# A nanobody against FtsE, round by round

A tryptophan on a β-strand was the most distinctive residue at this site on FtsE, a bacterial ATP-binding protein involved in cell division. Around it lay a histidine-containing loop, a short helix, several leucines, and an arginine and a glutamate on strands.

Target sequence: MIRLFQVQKAYPGCEAALSDVSLEAGEGEFVILWGPSGAGKSTLLHLLLGAERPTQGQVWVGDRNLARISRAEMARHRRRIGVVFQDFRLLFGRSVLDNVSLALVIRGTSRRAAREEAVRWLEELGLGERLDERVERLSGGERQRVAIARALAGSPPILLADEPTSQLDAHWARKAMELFSDQTGRGAVVVLATHDPRFLQDLRHRLVRIDGGRVAEEVAG

Starting nanobody: QVQLQESGGGLVQPGGSLRLSCAASGSITSSTVVGWYRQAPGKQREPVAISVSPDIINYAEPVKGRFTISRDNAQNKVYLQMNSLKPEDTAVYYCWLIDMRRSTSSWGQGTQVTVSS

Numbering is sequential along each chain, with no antibody scheme. All structures, and all judgments of whether binding rose, fell or held, were computed rather than measured.

Initially, the binder's CDR3 lay against target W34 and reached target R209 and E217. CDR1 and CDR2 met the target's P197–Q201 helix, CDR2 also touched target L203, and framework residues completed the rim. Each round modified the template, meaning the best design so far.

## CDR3 and the surface around target W34

Round 1 was V52Y/W96M/S103Y. Binder V52 had packed on target P197, L200 and Q201, and W96 on target L207, while S103 touched target G35 and P36 and made a backbone hydrogen bond to R209. Per the model, the combination probably impaired recognition of the target. No reliable pose emerged. The tyrosines may have crowded the interface, or methionine may have covered L207 poorly, but the effects could not be separated.

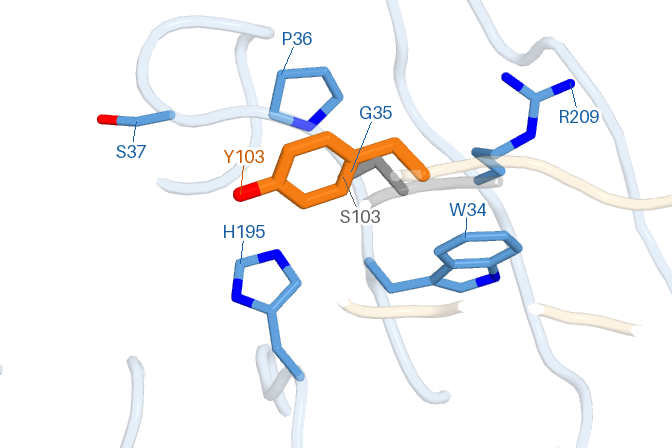
S103Y near target W34, P36 and R209, with the old side chain gray, the new one orange and target residues blue. The close-ups each come from a single predicted structure, whose polar contacts are dashed; the text goes by what most predictions agree on, which may be fewer bonds.

Round 2 was T104V, at a binder residue that only grazed target W34. In this model, the substitution appeared to leave the nanobody better at binding, and it entered the template. Valine also just grazed W34, while binder N58 and S103 lost packing on target Q201 and G35, respectively. These contacts did not explain the gain.

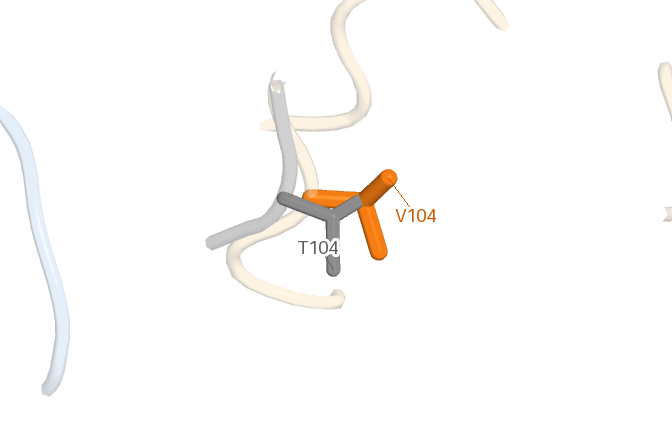
T104V, with no target residue near enough to be drawn.

Round 3 was M100F/S103E. Binder M100 had packed on target W34, H195, P197 and L200, and S103 had kept its backbone bond to target R209. The computed call was better, and both substitutions were carried forward. F100 retained the methionine's partners and added target D196, while E103 kept the backbone bond and packed on target P36. Binder P47 gained target G221, and I98 lost target L200. A flat phenyl ring plausibly suited the tryptophan, histidine and proline around it, though neither substitution could take sole credit.

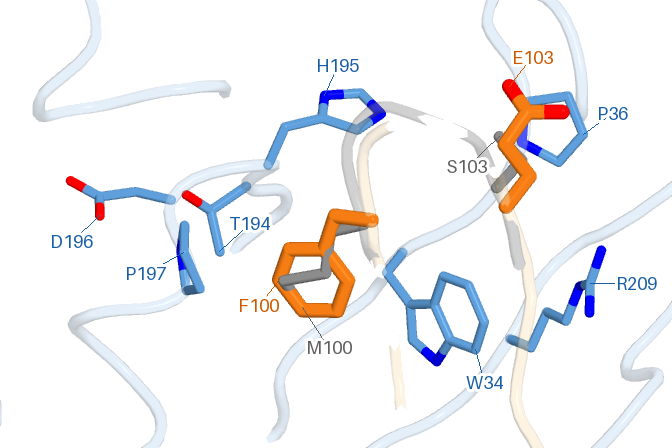
M100F/S103E among target W34, P36, H195, D196, P197 and R209.

Round 4 was V52L/F100M/S105T. Binder V52 had lain along target P197, R198, L200 and Q201, F100 had occupied the patch beside target W34, and S105 had touched W34 and hydrogen-bonded to target E217. Predicted binding came out far weaker than for the template, with no convincing pose. Methionine at 100 had docked in earlier designs, so the added bulk at 52 or 105 may have contributed.

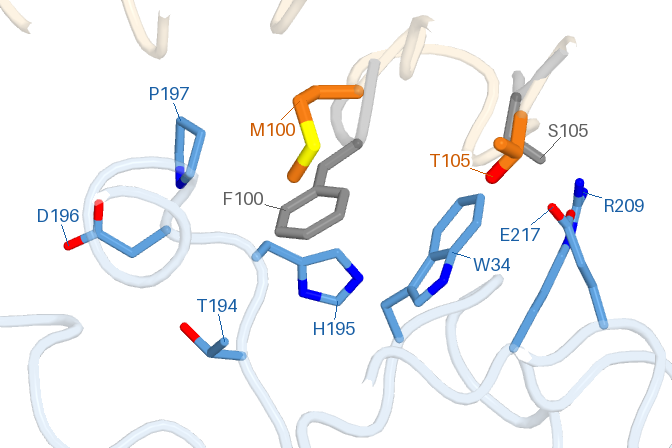
F100M/S105T laid onto the template's pose, near target W34, H195, P197 and E217.

## The target helix and its neighboring loops

Round 5 was I50V, in CDR2, where the isoleucine had packed on target L203. The calculations suggested poorer binding, and I50 stayed. Valine still reached L203, but with one carbon fewer it probably filled the space against that leucine less well.

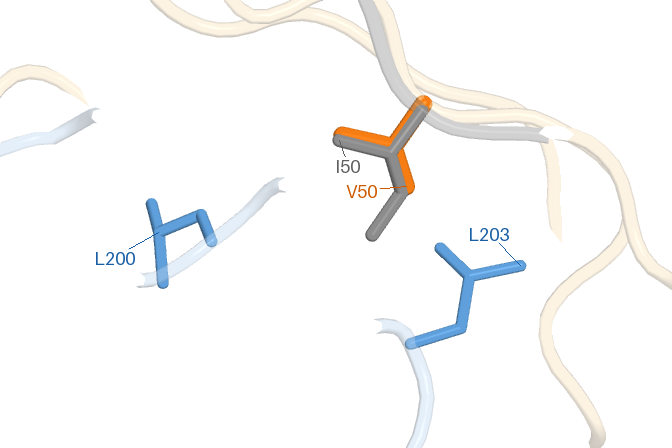
I50V beside target L200 and L203.

Round 6 was F100Y. The binder's phenylalanine had contacted target W34, H195, D196, P197 and L200. The substitution was a large predicted loss for binding, and the model could not place the variant with confidence. Tyrosine adds only a hydroxyl, so the patch probably lacked either room or a hydrogen-bonding partner at the ring's tip.

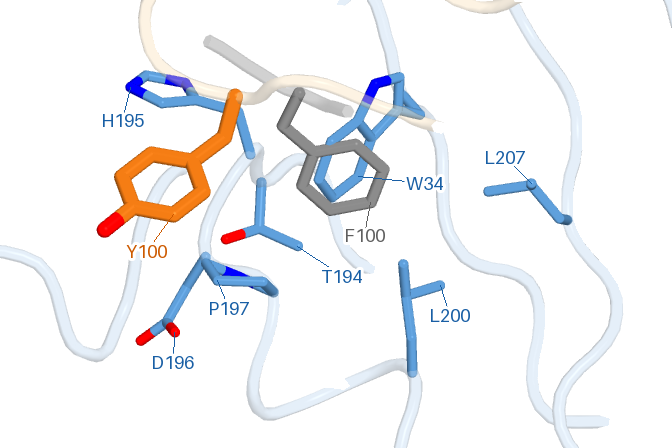
F100Y among target W34, T194, H195, P197 and L200.

Round 7 was I56Q/N58E. Binder I56 had packed on target Q201, and N58 had hydrogen-bonded to that residue's backbone. Per the model, the pair probably impaired recognition severely, and no dependable pose was found. Glutamate cannot donate a hydrogen bond as asparagine can, and glutamine offers less nonpolar surface than isoleucine. Either could have loosened the hold on the helix end.

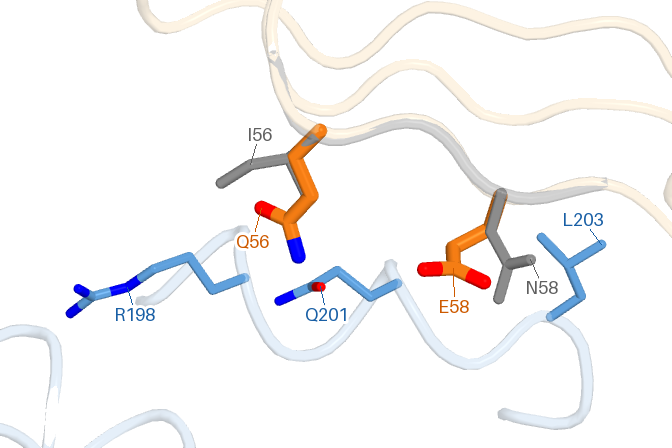
I56Q/N58E laid onto the template's pose, near target R198, Q201 and L203.

Round 8 was I57T, at a CDR2 residue with no consistent target contact. In this model, the nanobody appeared to bind better, and T57 joined the template. Threonine only brushed target Q201, but binder I50 now packed on target L200 as well. The benefit may have been indirect, through a small adjustment in how CDR2 sat.

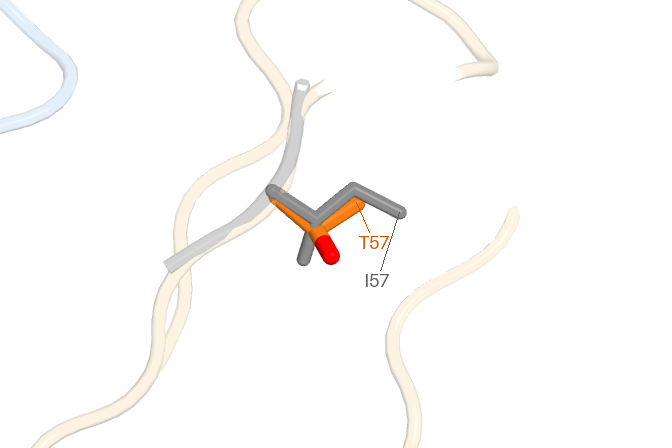
I57T, with no target residue within drawing range.

## The face formed by target W34, L207, R209 and E217

Round 9 was I98F, at a CDR3 residue that had packed on target W34. The computed call was much worse, and the complex had no trustworthy pose. A rigid ring was probably too large for the space isoleucine occupied beside the tryptophan.

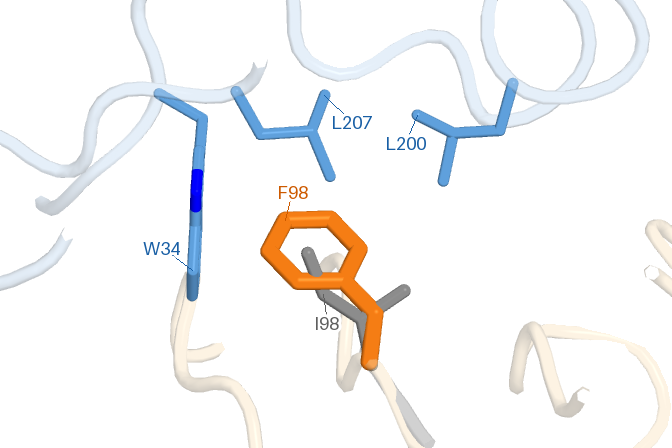
I98F laid onto the template's pose, near target W34, L200 and L207.

Round 10 was F100I, replacing the ring that spanned target W34, H195, D196, P197 and L200. Predicted binding came out much weaker than for the template. I100 reached only W34 and H195, and binder V52 lost target R198. Being hydrophobic was evidently not enough: a short, β-branched side chain seemed unable to bridge to the helix as methionine and phenylalanine had.

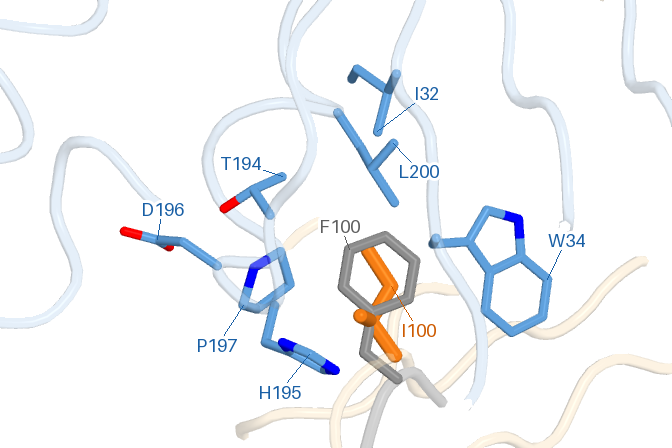
F100I among target W34, H195, D196, P197 and L200.

Round 11 was E103W. The binder's glutamate had packed on target P36 and bonded through its backbone to target R209. The calculations suggested poorer binding, so E103 stayed. Tryptophan kept both interactions and added target W34, G35 and H195, so broader contact did not mean a better design. Its bulk may have been awkward there, or losing a negative charge near R209 may have mattered, although E103 had shown no salt bridge.

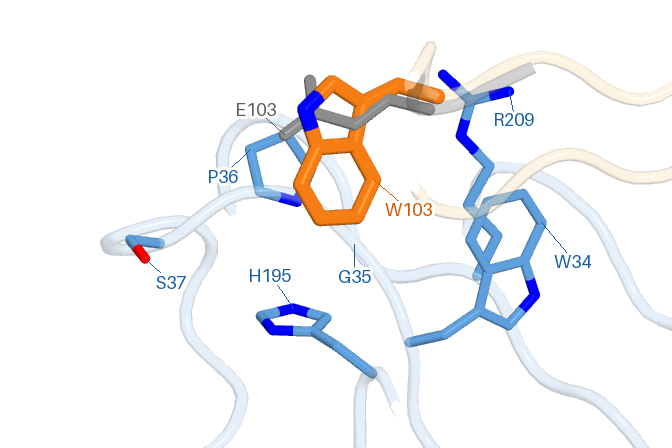
E103W beside target W34, G35, P36, H195 and R209.

Round 12 was S105D. The binder's serine had touched target W34 and hydrogen-bonded to target E217. This was a large predicted loss for binding. Aspartate kept W34 and formed a salt bridge with target R209, but it also put a negative charge close to E217. Binder W107 gained a hydrogen bond to E217, while I50 lost target L200 and V52 lost target R198. Trading serine's hydrogen bond for repulsion probably outweighed the salt bridge.

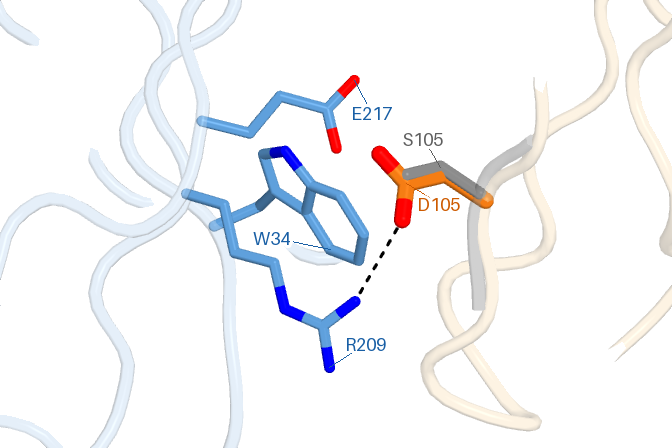
S105D near target W34, R209 and E217.

Round 13 was W96P, at the base of CDR3, where the tryptophan had packed on target L207. Per the model, it probably damaged recognition badly, and no credible pose remained. Proline removed the broad ring and the backbone NH, so it may have both uncovered L207 and distorted the strand leading into CDR3.

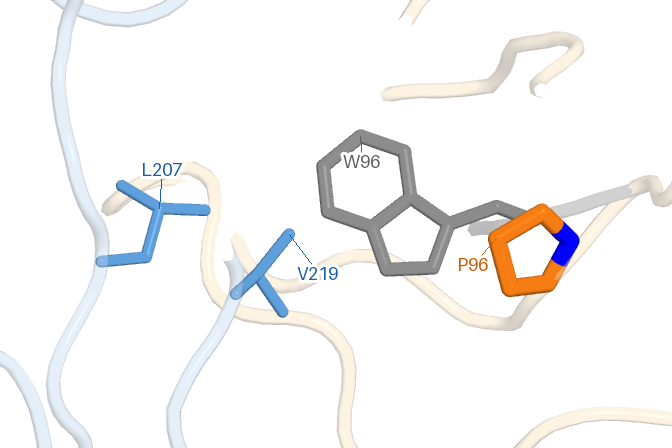
W96P laid onto the template's pose, near target L207 and V219.

## The CDR contacts across the helix and strands

Round 14 was S53T/Y59L/V104I. Binder S53 had made no steady contact, Y59 had skimmed target L203, and V104 had skimmed target W34 and R209. In this model, the trio appeared to improve binding, and all three entered the template. Each new residue was as peripheral as the old one, and binder V52 lost target R198 and L200. The contacts offered no explanation, and no single substitution could be credited.

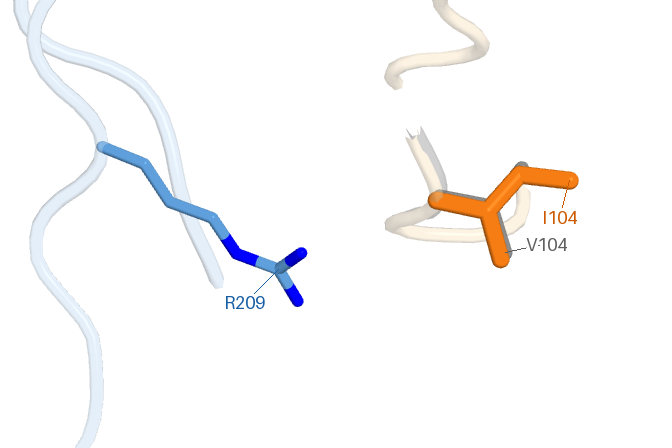
V104I beside target R209.

Round 15 was I50F/S105G. Binder I50 had packed on target L200 and L203, and S105 had touched target W34 while bonding to E217. The computed call was far worse. F50 barely reached L200 and lost L203, and G105 only brushed W34 and R209, although binder V52 regained target L200. The ring probably fitted the leucines poorly, and glycine had no hydroxyl for E217, but their shares of the loss were unknown.

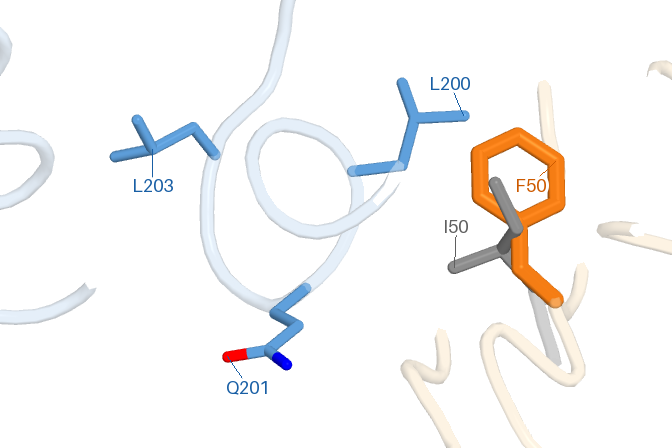
I50F near target L200, Q201 and L203.

Round 16 was V33I/T57Q/I98M. Binder V33, in CDR1, had packed on target L200, T57 had brushed target Q201, and I98 had packed on target W34. Predicted binding came out far below the template's, with no reliable placement. All three replacements were longer, so crowding was plausible, though it could not be assigned to one position.

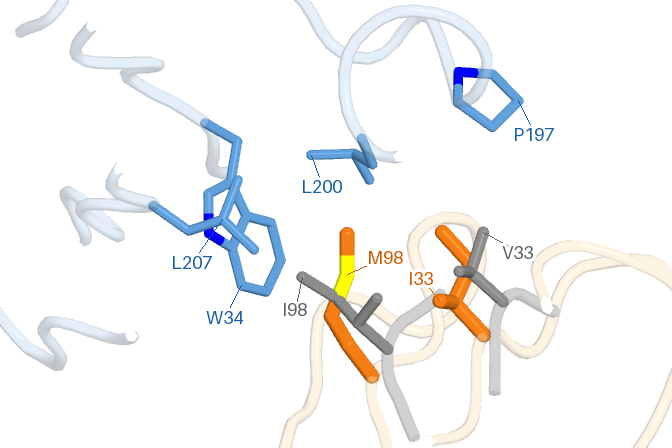
I98M and V33I near target W34, P197, L200 and L207.

Round 17 was V52I/F100Y/I104L. Binder V52 had packed on target P197 and Q201, F100 had bridged target W34 and the H195–L200 stretch, and I104 had grazed target W34 and R209. The calculations suggested much poorer binding. I52 added target L200, but Y100 kept only W34 and P197, and L104 made no steady contact. Binder I56 lost target Q201, and E103 lost its backbone bond to target R209. Binder S105 gained a hydrogen bond to R209 but left W34. Tyrosine was the leading suspect, given its result alone in round 6.

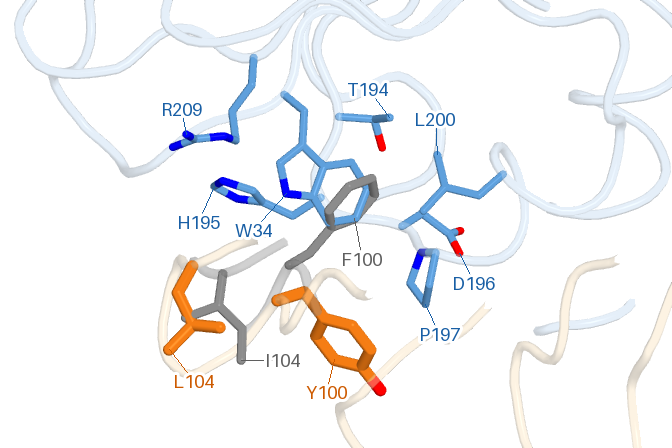
F100Y/I104L near target W34, H195, P197, L200 and R209.

## The whole interface

The best design was the round 14 template, which differed from the start by S53T/I57T/Y59L/M100F/S103E/T104I. It was predicted to bind far better than the starting nanobody, with a confidently modelled interface.

Final nanobody: QVQLQESGGGLVQPGGSLRLSCAASGSITSSTVVGWYRQAPGKQREPVAISVTPDITNLAEPVKGRFTISRDNAQNKVYLQMNSLKPEDTAVYYCWLIDFRREISSWGQGTQVTVSS

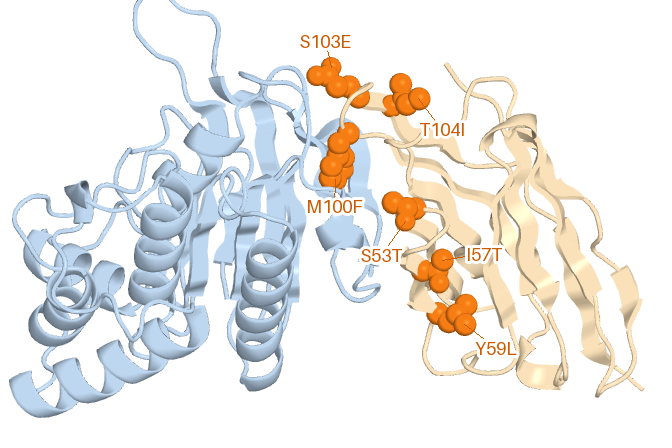
The final complex, with the target pale blue, the binder pale orange and side chains that differ from the start as orange spheres.

The predictions favored a closely fitted, mostly nonpolar center. Binder position 100 did best with phenylalanine, bridging target W34 and the H195–L200 stretch. Beside it, the preferred binder residues were isoleucine at 98 against target W34, tryptophan at 96 against target L207, and isoleucine at 50 against target L200 and L203. Binder V33, V52 and I56 covered the helix, although their replacements were tested only in combinations. Framework Y37, P47 and W107 packed at the rim, on target L203, V219 and G221.

Around that center, the model favored a small, neutral hydrogen-bond donor at binder 105 for target E217, asparagine at 58 for the target Q201 backbone, and glutamate at 103 with its backbone bonded to target R209. Several predicted gains came from peripheral binder positions, including threonine at 57 and valine at 104, the latter succeeded by isoleucine as part of a triple substitution.

The predictions argued against tyrosine or isoleucine at binder 100, a ring at 98, proline at 96, a smaller side chain at 50, tryptophan at 103, and a negative charge at 105 beside target E217.